Client: What surface does this minibinder cover on its target, an endonuclease domain-containing protein from Chloroflexota?

Target: MGDKPNTHTDPVIYDDIKQLARHMRRNPTPAEDLIWQRIRKKQVHGFRFRRQHAIERFIVDFYCFEARLVLEIDGGIHNEPGHAANDEERQRYLESLGLHVLRFTNAQVMHKTDAVVHVIGEWLTKYGASIASQPGRK

Starting binder: GFSERFAAMSDEEQFNLLKWAVEYDKKKSGSKKKKEELQKVIDEGDKVFDAYKKGEVDIDEYDEVIDKFFEALQ

Structure prediction before any mutation:
């Protein structure tokens, strides 16, 4: 074994990686950039967020694995008529995986950025440390 | 599923797995131009990951490498 990662030689892993990659794609919106500048580098109570993270069949805007927290900014695609049932199904699915979801409108992020960051920080203070201390990870 | 397993991997495990997949795409490609492009992604990834392990670059610069590997795999 030419010192490949310990994920071993299962050929299904390559197909899984390619499928994951096909689900990840878009340039960040201005709202996503604003939030990212405030949560990156663990600057909110030491919690690491990743952006545009794939969870099963969905790409979430931001994800903190330690706190099992998903952040979603409702863009134009989520606000289109006829997509409300898909949004509810999406949130129920993510919650069924044990994930917590905080949703913000584009307007909230663009015009009340400090308040949005405050809500995220308060949530992490109240719930995040307890969730992060649970055993059984990595 | 696989995406949850990937998210649970360590930084080194994720990096090595994605690098392996990009190298496999490079090996399979019949295009000299594509091979060169993928090699640049691999080389930059190695450079940033080595610096990340030494504490010389931050976690966001490392995460950008991970994003570029995913982009290259499309």
């Amino acid at each position: 074994m030419g010192d490949k990662p310990n994920t071993h030689t299962d050929p299904v892993i390559y197909d899984d990686i390619k499928q994951l990659a096909r689900h990840m794609r878009r340039n960040p919106t201005p709202a996503e950039d604003l939030i990212w500048q405030r949560i990156r580098k663990k600057q909110v109570h030491g919690f690491r967020f990743r952006r545009q993270h794939a969870i099963e069949r969905f790409i979430v805007d931001f994800y903190c694995f330690e706190a099992r927290l998903v952040l979603e900014i409702d863009g134009g695609i989520h606000n289109e008529p006829g997509h409300a049932a898909n949004d509810e199904e999406r949130q129920r699915y993510l919650e069924s995986l044990g994930l917590h979801v905080l949703r913000f409108t584009n307007a909230q992020v663009m015009h009340k950025t400090d308040a949005v960051v405050h809500v995220i920080g308060e949530w992490l203070t109240k719930y995040g440390a307890s969730i992060a201390s649970q055993p059984g990870r990595k | 599923g696989f995406s949850e397993r990937f998210a649970a991997m360590s930084d080194e495990e994720q990096f090595n797995l994605l690098k392996w997949a990009v190298e496999y795409d490079k090996k399979k490609s019949g295009s000299k131009k594509k091979k060169e492009e993928l090699q640049k992604v691999i080389d930059e990834g190695d450079k940033v990951f080595d610096a990340y392990k030494k504490g010389e670059v931050d976690i966001d610069e490392y995460d950008e490498v991970i994003d570029k590997f995913f982009e290259a795999l499309q």

Consultant: It covers a helical face bearing Tyr14, Ile17, Leu20, Ala21 and Met24, and a basic patch including Lys41, Arg48 and Arg50. All structures and outcomes here are computed, plausible but unverified by measurement.

Client: Each mutant builds on the best design so far, the parent. How does S3R with L73E look for binding?

Consultant: Very poor; predicted binding collapses, with no reliable pose. In the parent, binder Ser3 hydrogen-bonds to the backbone of target Glu56, and Leu73 rests against target Lys18. Either new charged side chain might disrupt that fit.

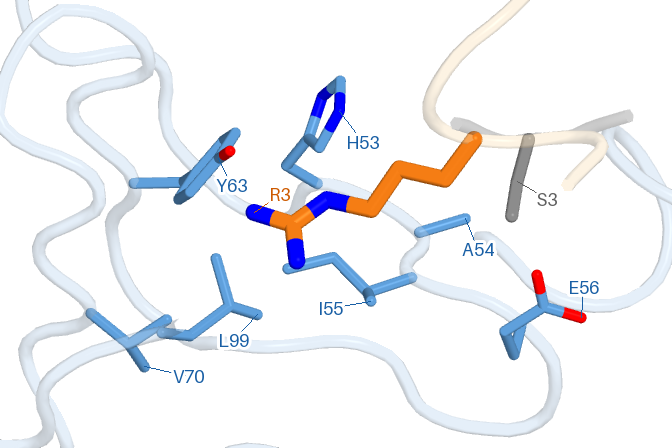
S3R overlaid on the parent's pose near target Ala54 and Glu56, with old side chains gray, new ones orange and target residues blue. Only one of the repeated predictions is pictured each time, with dashes for its possible hydrogen bonds; only those that persist from model to model count as bonds in the text.

Client: Do I59L and Y62F weaken or strengthen the grip?

Consultant: Neither; the predicted grip is essentially unchanged, so the parent stays. Both are conservative swaps in the binder's fourth helix: Leu59 still meets target Lys42 and Arg48, and either ring at 62 only grazes Arg48.

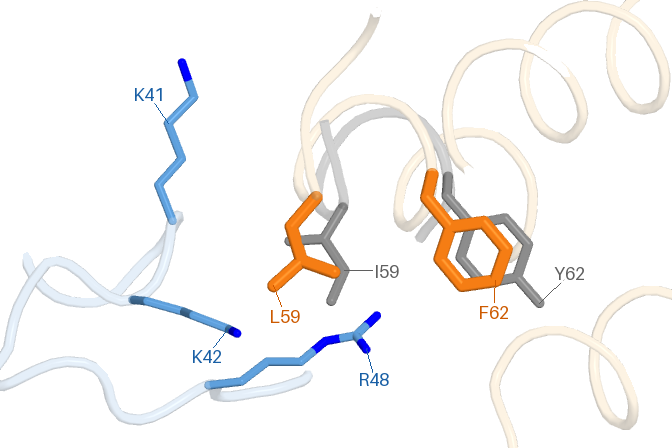
I59L and Y62F beside target Lys41, Lys42 and Arg48.

Client: Do W20F, D60E and D67M make this a weaker binder?

Consultant: No, a stronger one in the model, and this becomes the parent. The pose shifts, and binder Phe20 trades target Lys4 and Ile17 for Thr7 and His8, keeping Tyr14. Binder Glu60 pairs with target Arg48 instead of Arg40 and reaches Trp36, while Met67 lies against target Arg51 and Gln52, where aspartate made little contact. Longer reach may help, but the credit cannot be divided.

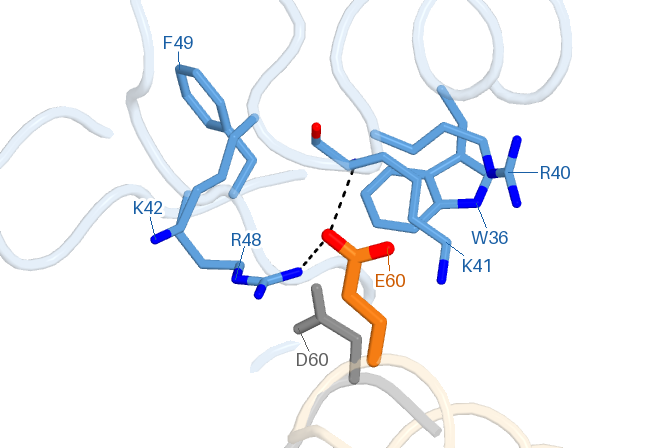
D60E near target Trp36, Arg40, Lys41 and Arg48, with the old binder overlaid on the new pose.

Client: How does F70L with L73Q stack up against the parent?

Consultant: Far behind in the prediction, without a dependable pose. Binder Phe70 covered target Leu20, Ala21 and Met24, with Leu73 alongside on Lys18 and Ala21. Shrinking one and making the other polar probably undermines this hydrophobic seal.

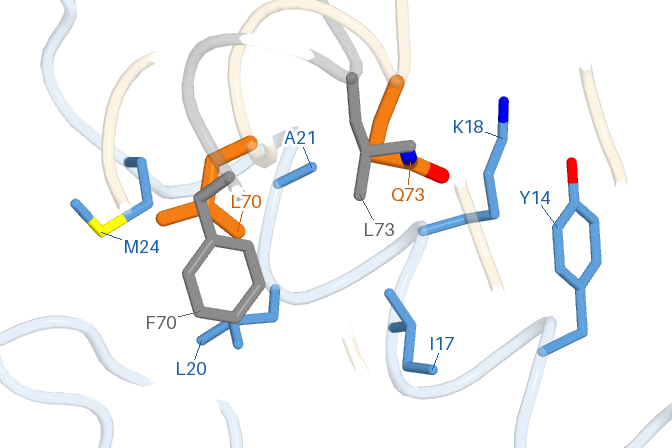
F70L and L73Q near target Lys18, Leu20, Ala21 and Met24.

Client: How do E4D and F70M look?

Consultant: Very poor; predicted binding deteriorates sharply. Binder Asp4 gains backbone hydrogen bonds but remains near the like-charged target Glu56. Met70 keeps phenylalanine's partners, while binder Phe20 loses target Tyr14. A flexible chain may fill the site less well than a ring, though these contacts hardly explain the size of the drop.

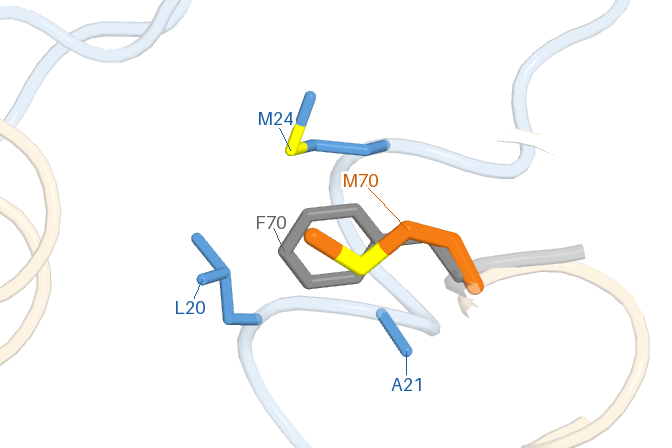
F70M against target Leu20, Ala21 and Met24.

Client: Do L18H and D25N loosen or tighten the grip?

Consultant: They loosen it in the model, and the pose moves. Binder His18 meets target Leu20 and Met24, where leucine only brushed Ile17. Neutral Asn25 gives up aspartate's bonds to target Tyr14 and Lys18 for Ala21 and Arg25, suggesting that the charge helped hold the binder's second helix in place.

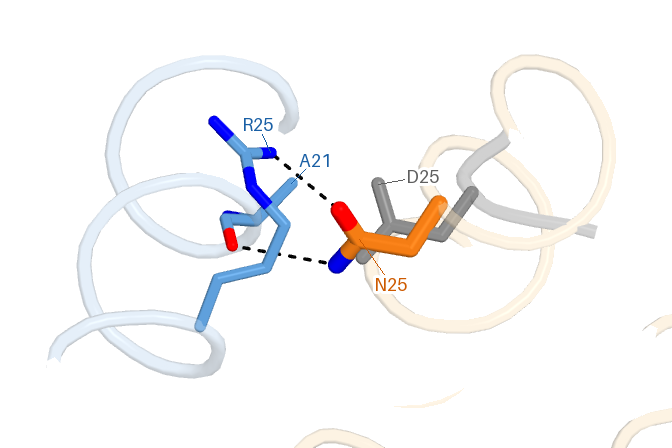
D25N near target Ala21 and Arg25, with the old binder overlaid on the new pose.

Client: Do E4D and E60A make it a weaker binder?

Consultant: Yes, far weaker by prediction. Binder Asp4 again sits by target Glu56. Ala60 is too short and uncharged to keep glutamate's packing on target Trp36 or its salt bridge to Arg48. That is a plausible cause, but E4D may contribute too.

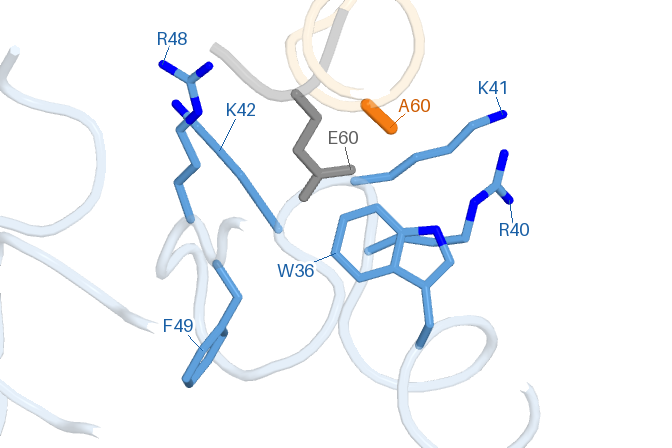
E60A near target Trp36, Lys41 and Arg48.

Client: How does E4F with D63T compare with the parent?

Consultant: Far behind it, with no trustworthy pose predicted. Binder Phe4 would put a large ring by target Glu56 and Arg57, and Thr63 cannot replace aspartate's salt bridge to target Arg50. Either could be responsible.

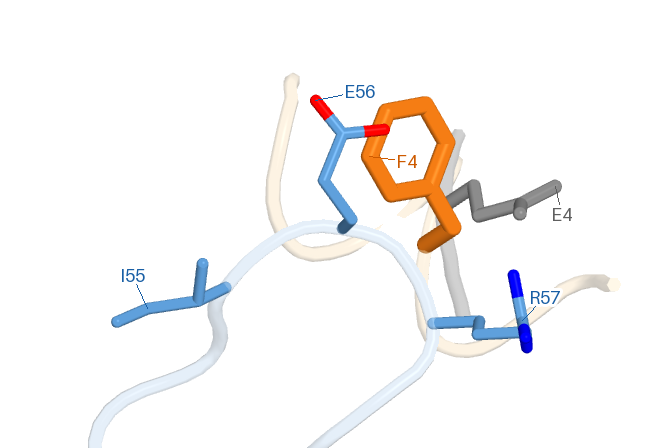
E4F overlaid on the parent's pose near target Ile55, Glu56 and Arg57.

Client: How do A21G and Y24N look?

Consultant: Promising: predicted binding improves, and both are carried forward. Binder Gly21 largely withdraws from target Tyr14 and Ile17, Asn24 keeps tyrosine's contact with Tyr14, and Phe20 gains target Ile17. Smaller side chains may let this helix settle more comfortably.

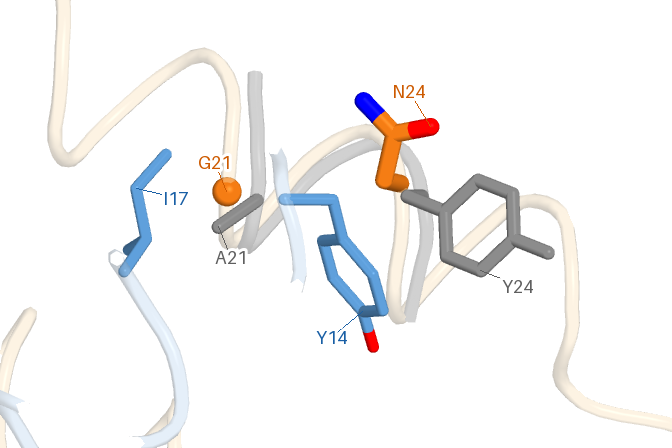
A21G and Y24N facing target Tyr14 and Ile17.

Client: Do F20Q and D58V weaken or strengthen the grip?

Consultant: They greatly weaken the predicted grip, leaving the pose uncertain. Polar Gln20 replaces the binder's ring on target Ile17, and Val58 removes a loop charge paired with target Arg48. Both losses could matter.

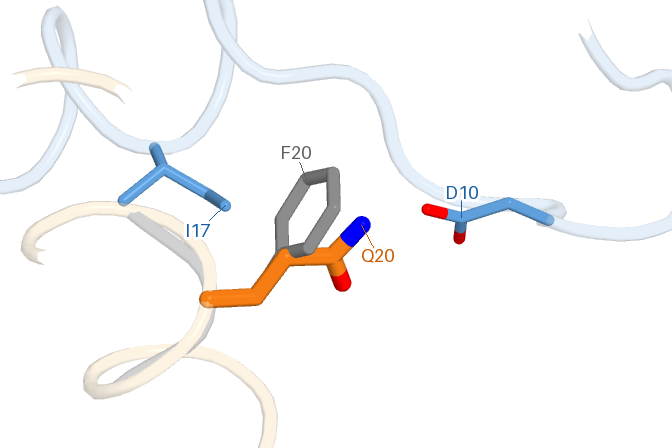
F20Q overlaid on the parent's pose near target Asp10 and Ile17.

Client: Is the mutant with E60D and M67D a weaker binder?

Consultant: Yes, much weaker in the model. Binder Asp60 keeps the hydrogen bond to target Lys41's backbone but loses Trp36, Arg40 and Arg48. Asp67 swaps methionine's packing on target Arg51 for a salt bridge, which apparently cannot compensate.

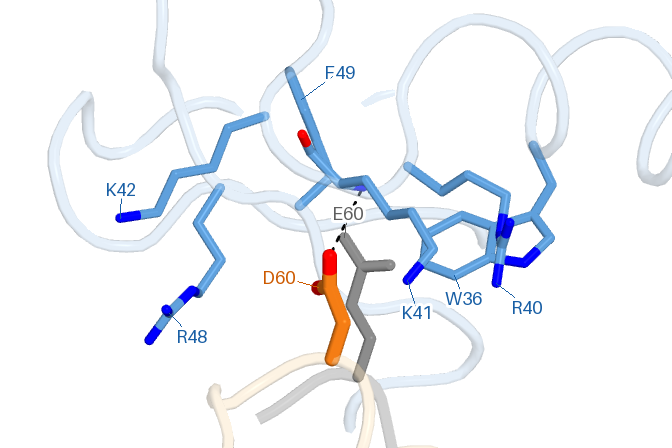
E60D near target Trp36, Arg40, Lys41 and Arg48.

Client: How does F6Y with V22I stack up?

Consultant: Ahead on predicted binding, making it the new parent. Binder Tyr6 keeps the ring's contacts with target Leu20 and Ala54, and neither residue at 22 steadily touches the target. Elsewhere, binder Met67 gains target Pro28 and Glu4 escapes repulsion from target Glu56, so the benefit may be indirect.

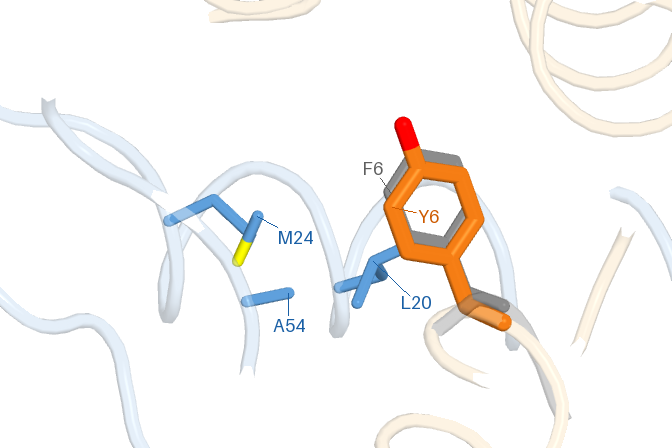
F6Y beside target Leu20, Met24 and Ala54.

Client: How do E60D and E64D look?

Consultant: Very poor; predicted binding falls steeply. Both binder acids keep their salt bridges, to target Arg48 and Arg51 respectively, but Asp60 loses packing on Trp36, Arg40 and Arg48. Charge alone seems insufficient without glutamate's extra methylene, although E64D may share the blame.

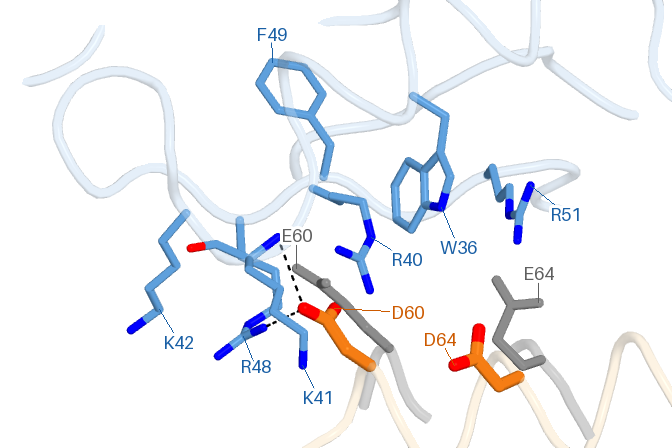
E60D and E64D near target Trp36, Lys41, Arg48 and Arg51.

Client: Do E23H and D25I weaken or strengthen the grip?

Consultant: They are predicted to weaken it severely. Binder position 23 has no steady target contact either way. Ile25 still touches target Tyr14 but can neither hydrogen-bond to it nor pair with Lys18, which again points to the value of aspartate.

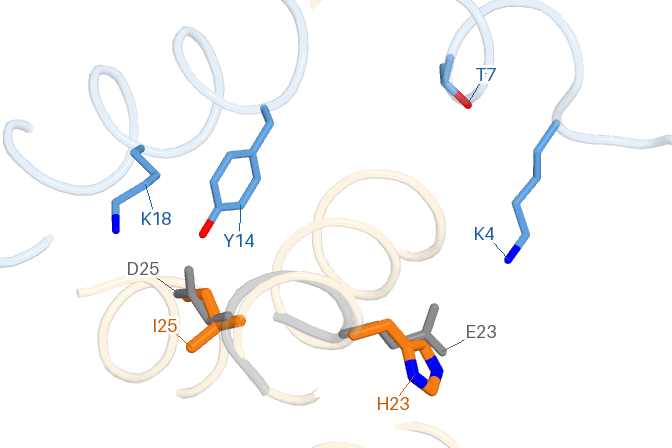
D25I and E23H, with target Tyr14 and Lys18.

Client: Do E23Q and M67H make it a weaker binder?

Consultant: No, predicted binding is about the same, and the parent stays. Binder Gln23 remains off the interface. His67 loses target Pro28 but keeps Arg51, hydrogen-bonds to its backbone and adds Gln52, seemingly an even trade.

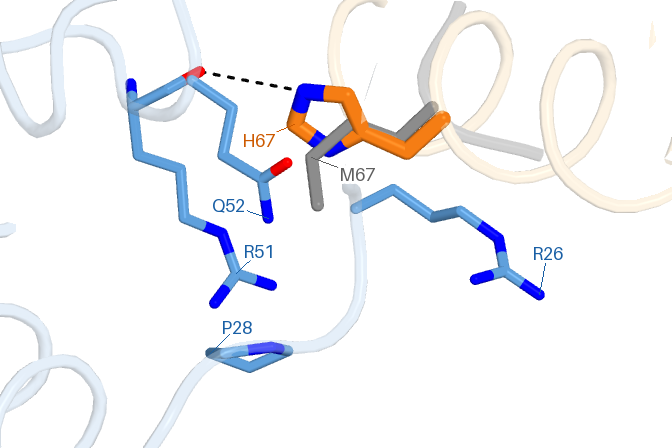
M67H near target Pro28, Arg51 and Gln52.

Client: How does F20L with D58S stack up?

Consultant: Far behind, with no credible pose predicted. Binder Phe20 spanned target Pro5, Thr7, Ile13 and Ile17, which may be too broad a site for leucine. Ser58 also lacks the charge that bridged target Lys41 and Arg48, so the cause is ambiguous.

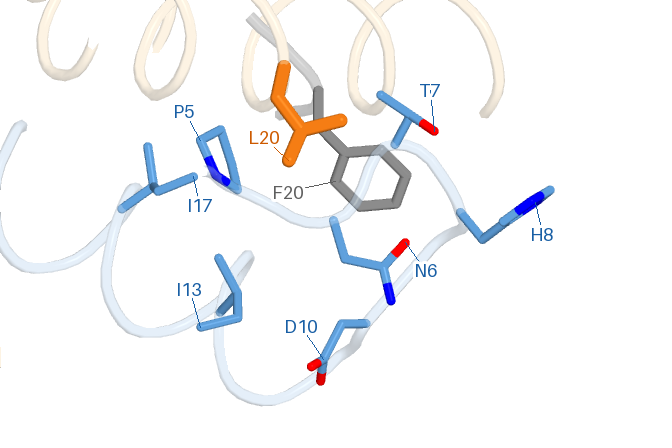
F20L near target Pro5, Thr7, Ile13 and Ile17.

Client: How do A7T, L18Y and L73M look?

Consultant: Very poor; predicted binding drops heavily and the pose shifts. Binder Thr7 loses alanine's contacts with target Ala54 and Glu56, while Tyr18 reaches target Leu20 and binder Tyr6 leaves it. Met73 keeps target Ile17 and Ala21, but its backbone hydrogen bond moves from Lys18 to Arg25. Added bulk may push the helices out of register.

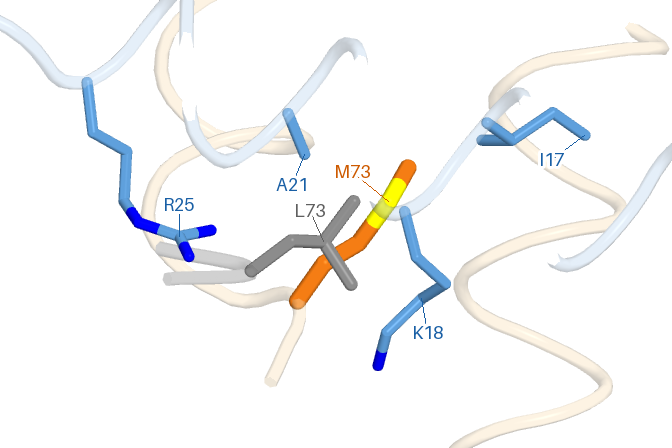
L73M near target Ile17, Lys18, Ala21 and Arg25.

Client: Which design is best overall?

Consultant: The one carrying F6Y, W20F, A21G, V22I, Y24N, D60E and D67M. It has a confident modelled interface and far better predicted binding than the start.

Final binder: GFSERYAAMSDEEQFNLLKFGIENDKKKSGSKKKKEELQKVIDEGDKVFDAYKKGEVDIEEYDEVIMKFFEALQ

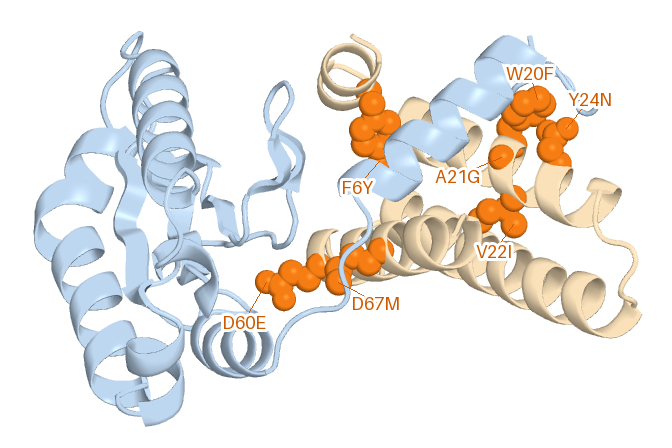
The final complex, with the target pale blue, the binder pale orange and side chains that differ from the start as orange spheres.

Client: What does this target want from a binder?

Consultant: The predictions favor hydrophobic cover for its helical face: aromatic rings at binder positions 6, 20 and 70, and leucine at 73, with small residues at 7 and 21. Its basic residues suit acids: binder Asp25 for target Lys18, Asp58 and Glu60 for Lys41 and Arg48, Asp63 for Arg50 and Glu64 for Arg51. Binder position 67 accepts methionine or histidine.

They argue against shortening binder Glu4 or Glu60, neutralizing those interface acids, replacing Phe20 or Phe70 with non-aromatic residues, or placing a ring at 18. Because the mutations came in groups, each preference remains an inference.